# Fitting a minibinder to a Brevundimonas DUF2794 protein

A phenylalanine on a loop stands out in the site considered here, on a DUF2794 domain-containing protein from Brevundimonas. The site also takes in a helix and a strand, and a 67-residue minibinder meets it mainly through its own first helix and third strand.

Target sequence: MSMNPHETGPQIGPVFFDRRELDPILKVYGRMVAQGEWRDYAMAGHKDFAEFAVFRRTGDAPAYRIEKRPALQTRQGQWAVIGEGGQVLRRGRDLPQVLRVFDARRFQVVE

Starting binder: ERIRVRPLPPDGPPVDPPALRRAEAAAREALEILLERFPDDRFEAYIVPDPDGDIHIYVTRRRRRPQ

Predicted starting complex, target first:
Amino acid sequence: MSMNPHETGPQIGPVFFDRRELDPILKVYGRMVAQGEWRDYAMAGHKDFAEFAVFRRTGDAPAYRIEKRPALQTRQGQWAVIGEGGQVLRRGRDLPQVLRVFDARRFQVVE
Amino acid sequence: ERIRVRPLPPDGPPVDPPALRRAEAAAREALEILLERFPDDRFEAYIVPDPDGDIHIYVTRRRRRPQ
Repeated sequence: MSMNPHETGPQIGPVFFDRRELDPILKVYGRMVAQGEWRDYAMAGHKDFAEFAVFRRTGDAPAYRIEKRPALQTRQGQWAVIGEGGQVLRRGRDLPQVLRVFDARRFQVVE
Repeated sequence: ERIRVRPLPPDGPPVDPPALRRAEAAAREALEILLERFPDDRFEAYIVPDPDGDIHIYVTRRRRRPQ
């Protein structure tokens, strides 16, 4: 009959990142660990989104969270970086562009 | 054994097997990427299902071991 791309519903289970998405995330993670900014990370799959959380110290609240919310793909974009206060620092449809929020120029203001 | 799954308590909701397999696949892909980028390090992943149906993946990184 007609195509039903979402007929499987919630039994699909939690959202996770795939390999092509993890590669740029872990590249940023590796750079930030080398700079001494981040120490640990955790991933979680939730019903409606996946998250990649980074920590300055083990056991603290996350310093940043990278979210994938597929339902927002056609709206504001499925990718977001969330700061410590829960504020959205950047959202968009293009993961590498959203990850540019971690470019070095934004952390060095001591003037 | 680089990937470990922690069981839920016996009186909690059962883990959905397809969701667990997807979590294991995601953890394996993350470990493969990490080993390519940090070949001198060791990584372990822990998969921790929550009673509300979420699945958490924790990855422990250790730098090259002194021998």

All structures and outcomes below are computational predictions, and none has been tested in the laboratory. Each round mutates the parent sequence, meaning the best design so far, and is judged against it. Residues belong to the binder unless identified as the target's.

## The flanks of the interface

Round 1 makes E29Q in the first helix, where the glutamate hydrogen-bonds to the backbone of target R19. In this model, the mutation appears to leave the binder no better or worse at binding. Glutamine keeps the bond and also rests against that arginine, suggesting that the charge is dispensable.

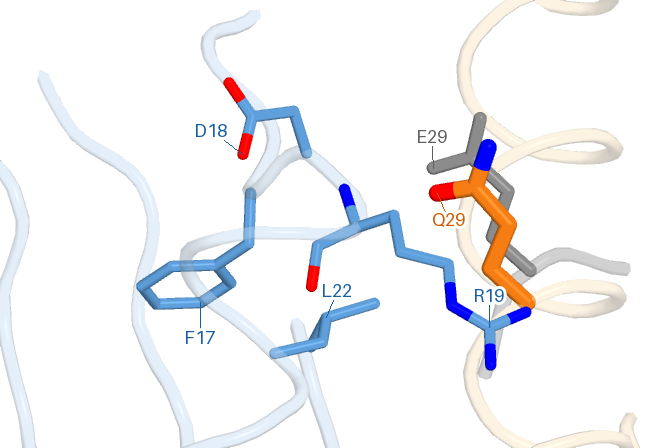
E29Q beside target F17, D18, R19 and L22, with the old side chain gray, the new one orange and target residues blue. Here and below, any dashes link polar atoms that lie close in one sampled model; the text follows the consensus of the predictions, so the two can differ.

Round 2 reverses a charge with E36R, at a helical position that only grazes target R19. Placed in the parent sequence, it leaves predicted binding where it was. The arginine finds no lasting partner, and the loss of contacts at A26, E29 and I33 carries no evident cost.

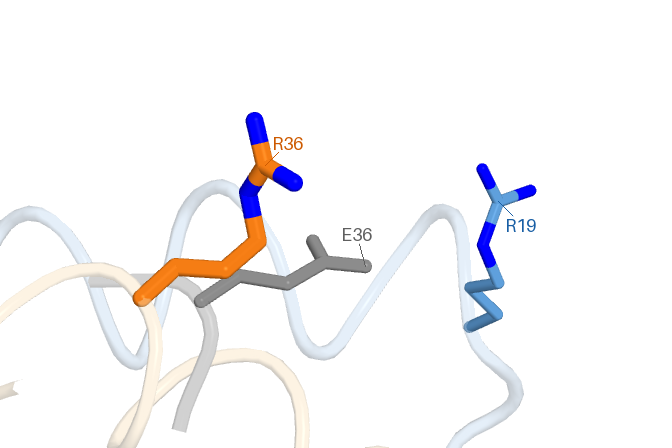
E36R shown with target R19.

Round 3 introduces Y58R in the third strand, replacing a ring that lies against target A42. The computed effect on binding is neutral. Arginine merely brushes target Y41 and A42, so the ring probably contributes little in this arrangement.

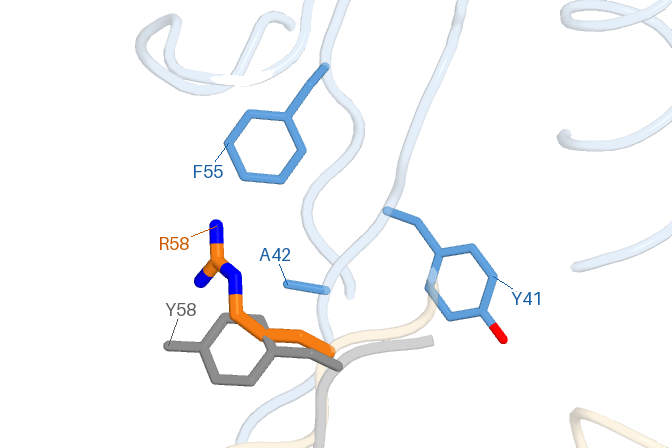
Y58R with target Y41, A42 and F55.

In round 4, E32D shortens a helical side chain that forms a salt bridge with target R19. The modelled binder appears neither stronger nor weaker. Aspartate makes no stable contact, which implies that the bridge is worth little, as is common where water competes for the charges.

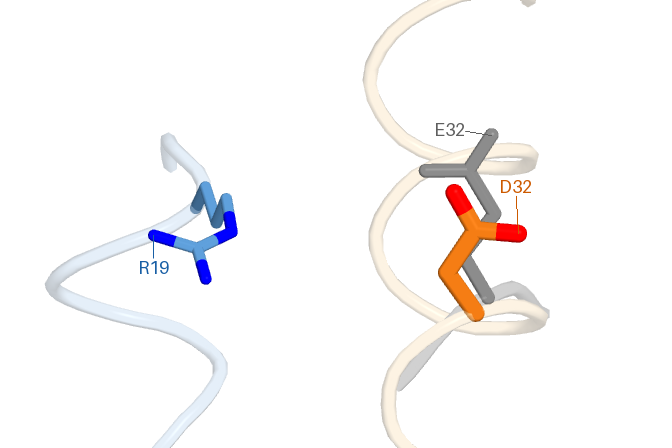
E32D shown with target R19.

Round 5 tries E29I, removing the polar group that bonds to the backbone of target R19. The mutation leaves expected binding unchanged. Isoleucine lies against target R19 and L22, while I33 loses both, so one contact may simply replace another. The starting design remains the parent sequence.

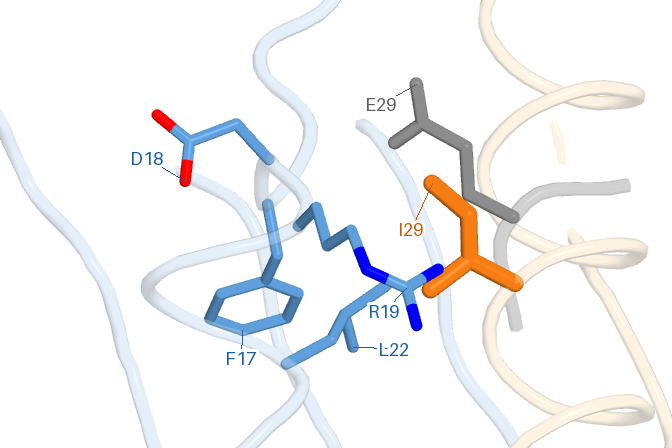
E29I among target F17, D18, R19 and L22.

Round 6 makes D54A in the third strand, where aspartate touches and hydrogen-bonds to target H46. The predicted effect is neutral, and the mutation is not kept. Alanine still touches the histidine, suggesting that the hydrogen bond adds little.

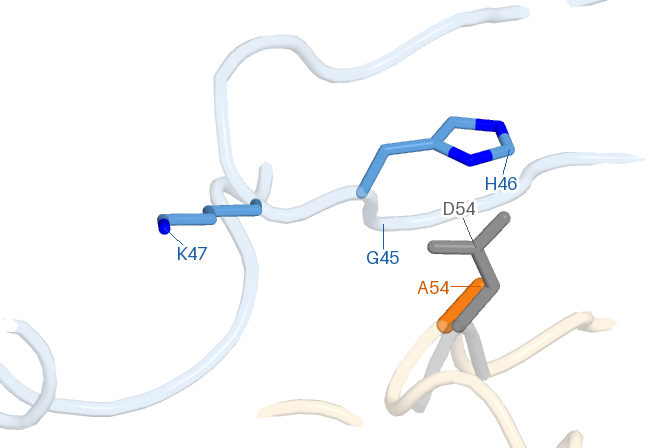
D54A beside target G45, H46 and K47.

## The middle of the helix and the paired strands

Round 7 introduces A30D in the first helix, where alanine scarcely reaches target L22, L26, Y41 and M43. In this model, the mutation appears to leave the binder far better at binding, and it joins the parent sequence. Aspartate fits against target F16, L22 and M43, while Y58 gains target H46 and V59 gains target F16. The strand pairing also shifts, with V59 taking over from I57 as backbone partner of target M43. A charge among nonpolar groups is usually costly, so the benefit may come from fuller packing and this reseating. The contacts do not explain why an acid is tolerated.

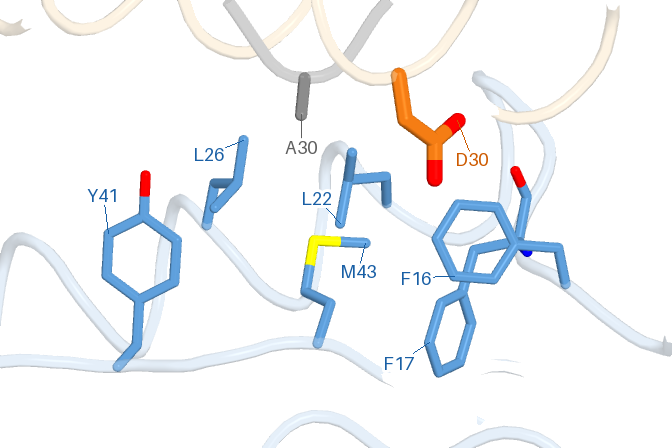
A30D among target F16, F17, L22, L26, Y41 and M43.

Round 8 combines F43W in the second strand with I55Y in the third, where the old residues lean on target Y41 and P14, respectively. Placed in the parent sequence, the pair shifts predicted binding very unfavorably. The binder can no longer be positioned reliably. Added bulk may be responsible, but neither mutation can be singled out.

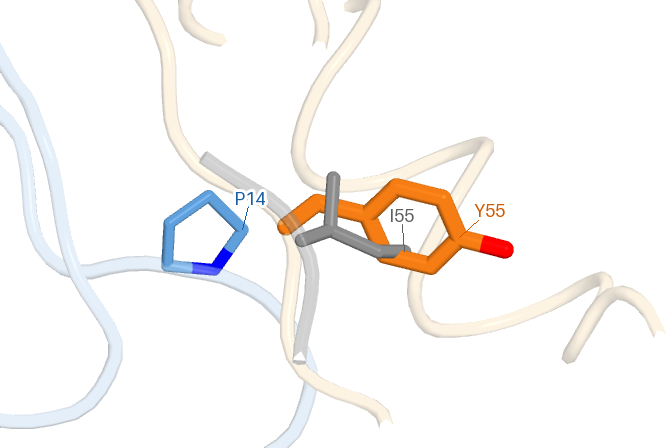
I55Y near target P14, with the variant laid onto the earlier design's pose.

Round 9 pairs H56L with V59Y in the third strand. H56 touches and hydrogen-bonds to target H46, while V59 meets target F16 and bonds to the backbone of target M43. The computed effect on binding is strongly unfavorable. Leucine keeps contact with the histidine but loses the hydrogen bond. Tyrosine keeps the backbone pairing and lies against target M43, but both it and D30 lose target F16. Either the missing bond or the disturbed packing could account for the decline.

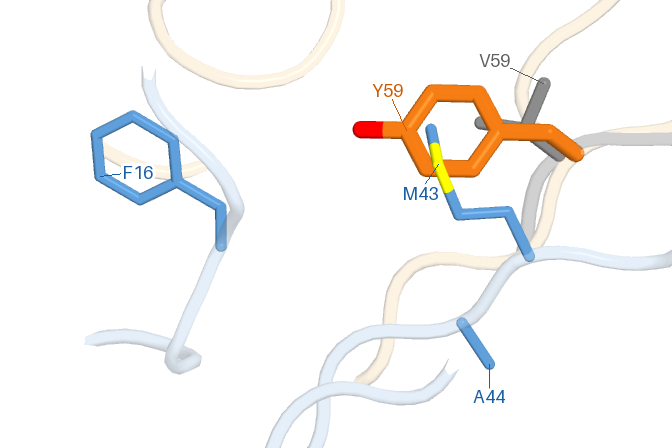
V59Y with target F16, M43 and A44.

Round 10 tests Y58K, now that the tyrosine lies across target A44 and H46. The modelled binder appears much worse at binding. Lysine only skims target M43 and A44, V59 loses target F16, and E29 loses its bond to target R19. Since arginine is tolerated here before A30D, the ring seems to matter specifically in the reseated interface.

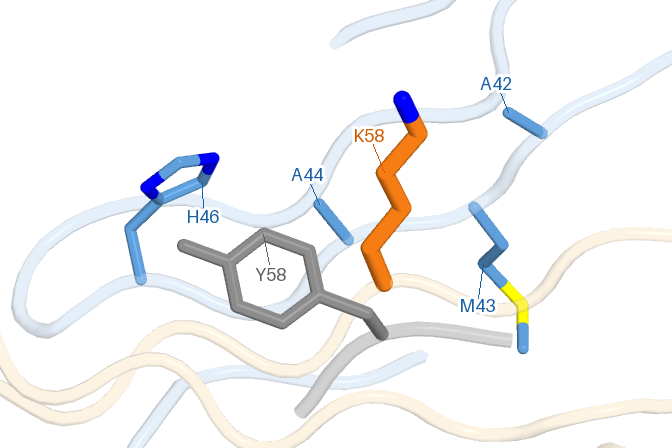
Y58K beside target A42, M43, A44 and H46.

## The target's phenylalanine loop and strand tyrosine

Round 11 combines P18L, at a first-helix proline that hardly reaches target I12, with F43H, at the ring resting on target Y41. Together they shift predicted binding favorably, and both are carried forward alongside A30D. Leucine settles against target I12, and histidine hydrogen-bonds to target Y41. A longer nonpolar side chain suits the isoleucine and a polar ring suits the tyrosine, so either or both may supply the gain.

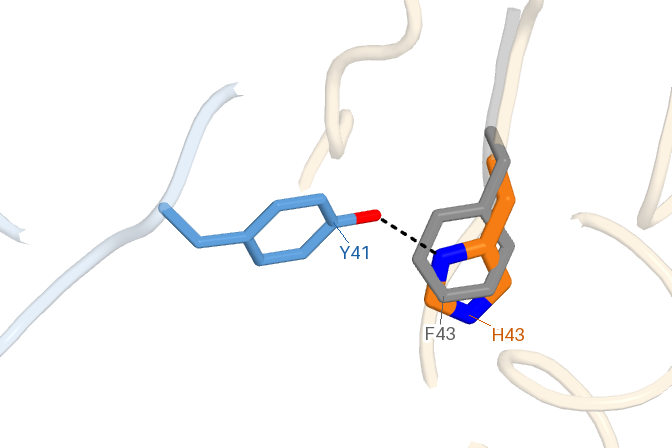
F43H shown with target Y41.

Round 12 makes A19V and V59A. A19 sits at the fringe of target I12 and G13, whereas V59 fits against target F16 and M43. The expected effect on binding is strongly unfavorable. V19 remains marginal, A59 retains only its backbone bond, and both D30 and I57 lose target F16. A gap left at position 59 is a plausible cause, although that mutation is not tested alone.

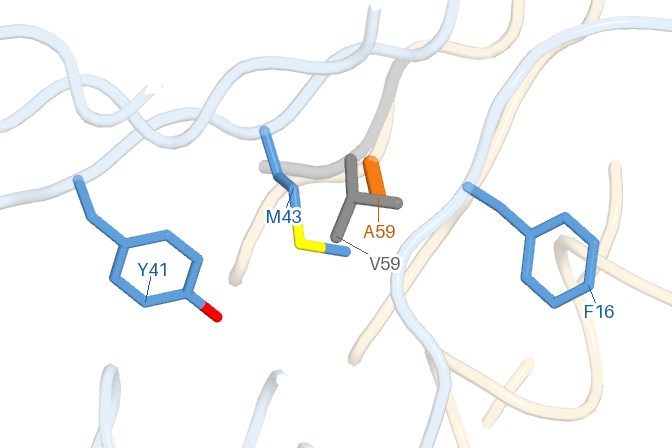
V59A with target F16, Y41 and M43.

In round 13, A23M enlarges a helical residue that sits against target P14. In this model, it appears to leave the binder worse at binding. Methionine still meets the proline, but L18 loses target I12 and A26 loses target F16. The longer side chain probably props the helix away from the loop.

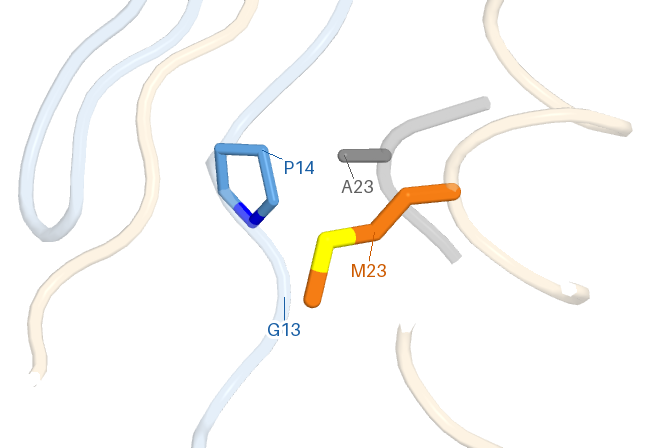
A23M beside target G13 and P14.

Round 14 introduces I57K, where isoleucine contacts target P14 and F16 and pairs with the backbone of target G45. Placed in the parent sequence, it shifts computed binding sharply for the worse. The binder moves, and lysine lies against target H46 with none of the old contacts. Y58 takes over target P14 and F16, while D30 loses the phenylalanine. That nonpolar patch likely cannot accommodate a long, charged side chain at position 57.

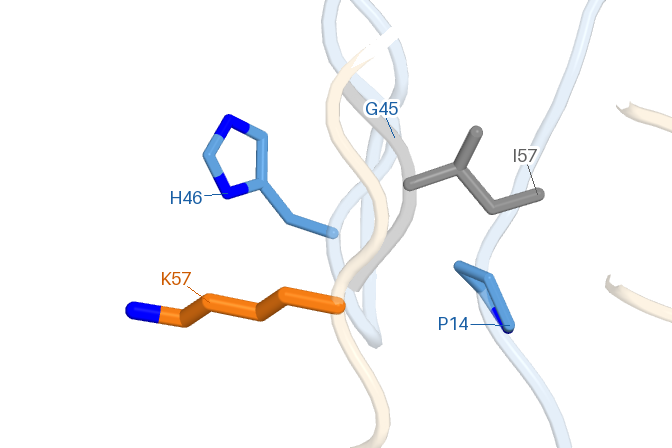
I57K with target P14, G45 and H46, with the old binder laid onto the new pose.

## Along the third strand and first helix

Round 15 places tryptophans through I55W and R61W. I55 rests on target P14, while R61 bonds to the backbone of target R39, forms a salt bridge with target D40 and leans on target Y41. The predicted effect on binding is strongly unfavorable. W55 keeps the proline contact. W61 touches target D40 and Y41 and bonds to the latter's backbone, but the salt bridge is gone. Elsewhere, the helix trades contacts along the target loop and H56 loses its hydrogen bond. Lost charge pairing or excess bulk at either position could be responsible.

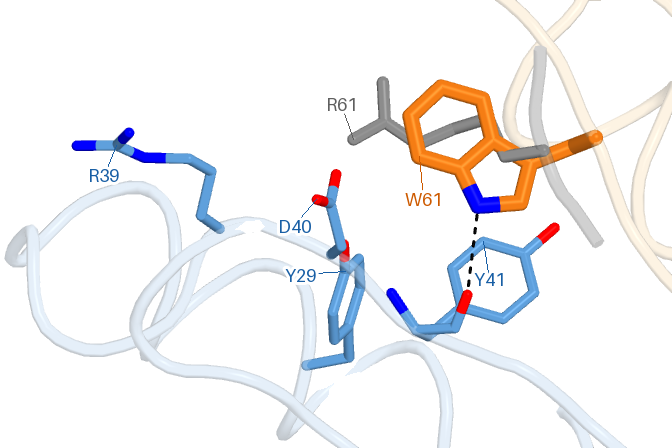
R61W among target Y29, R39, D40 and Y41.

Round 16 alters both ends of the helix with L18F and R37S. L18 touches target I12, and R37 lies along target L26 and K27. The modelled binder appears no better or worse at binding, so the parent sequence stands. Phenylalanine keeps target I12, whereas serine only just reaches target L26. Both positions seem tolerant, unless opposing effects cancel.

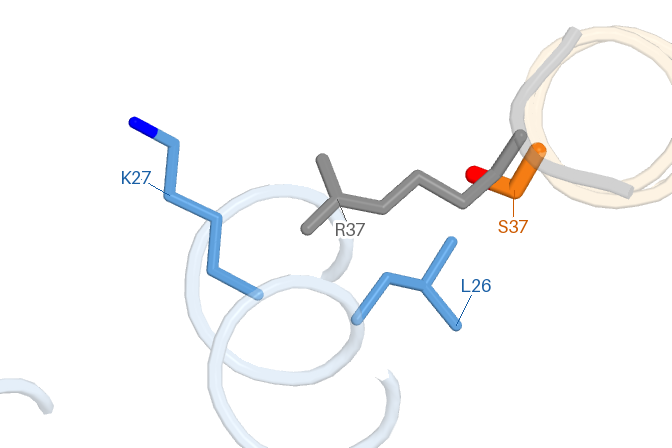
R37S beside target L26 and K27.

Round 17 combines E29R with I57P. E29 now only grazes target D18 and R19, while I57 engages target P14, F16 and G45. Placed in the parent sequence, the pair shifts predicted binding very unfavorably. Arginine reaches target F16 and bonds to the backbone of target F17. Proline retains target P14 and a backbone bond to target G45 but loses the phenylalanine, and L18, A23 and A26 lose their loop contacts. Proline generally fits strands poorly, though the arginine may also displace the loop.

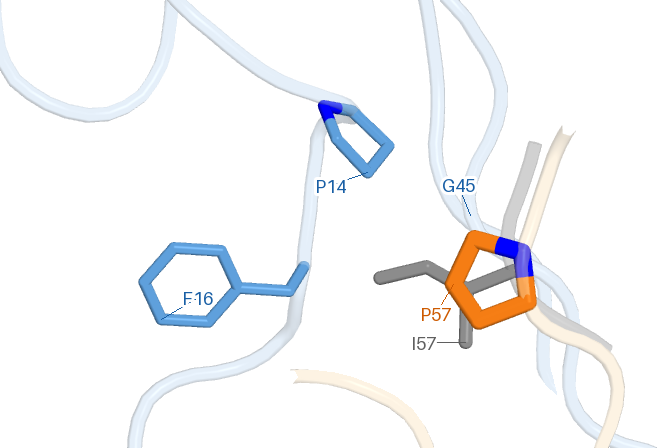
I57P with target P14, F16 and G45.

## The interface as a whole

The best design is that of round 11, which carries P18L, A30D and F43H. Its interface is modelled with confidence, and it is predicted to bind far better than the starting design.

Final binder: ERIRVRPLPPDGPPVDPLALRRAEAAAREDLEILLERFPDDRHEAYIVPDPDGDIHIYVTRRRRRPQ

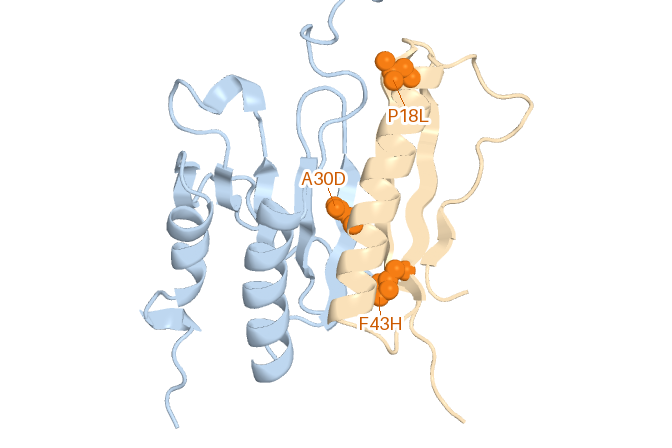
The whole final complex, with the target pale blue, the binder pale orange and the side chains that differ from the start as orange spheres.

The predictions favor a binder that surrounds target F16 with A26, D30, I57 and V59, while the backbones of positions 57 and 59 pair with target G45 and M43. Aspartate in place of alanine at position 30 is the only gain traced to a single mutation. With it present, the favored strand has branched nonpolar side chains at 57 and 59 and a tyrosine at 58 over target A44 and H46, and the helix keeps a small residue at 23 against target P14.

Around this core, the preferred design offers a sizeable nonpolar residue at 18 for target I12, hydrogen-bonding histidines at 43 and 56 for target Y41 and H46, and an arginine at 61 for target D40. The evidence for these comes only from paired mutations. The changes tried alone at 29, 32, 36 and 54 make little predicted difference in the starting design.

The predictions disfavor lysine at 57 or 58 and methionine at 23. Less certainly, since each comes with another mutation, they also disfavor proline at 57, large aromatics at 55, and either tyrosine or alanine at 59. Most of the variants predicted to bind worse give up some existing contact with target F16, which makes that packing the first thing to preserve.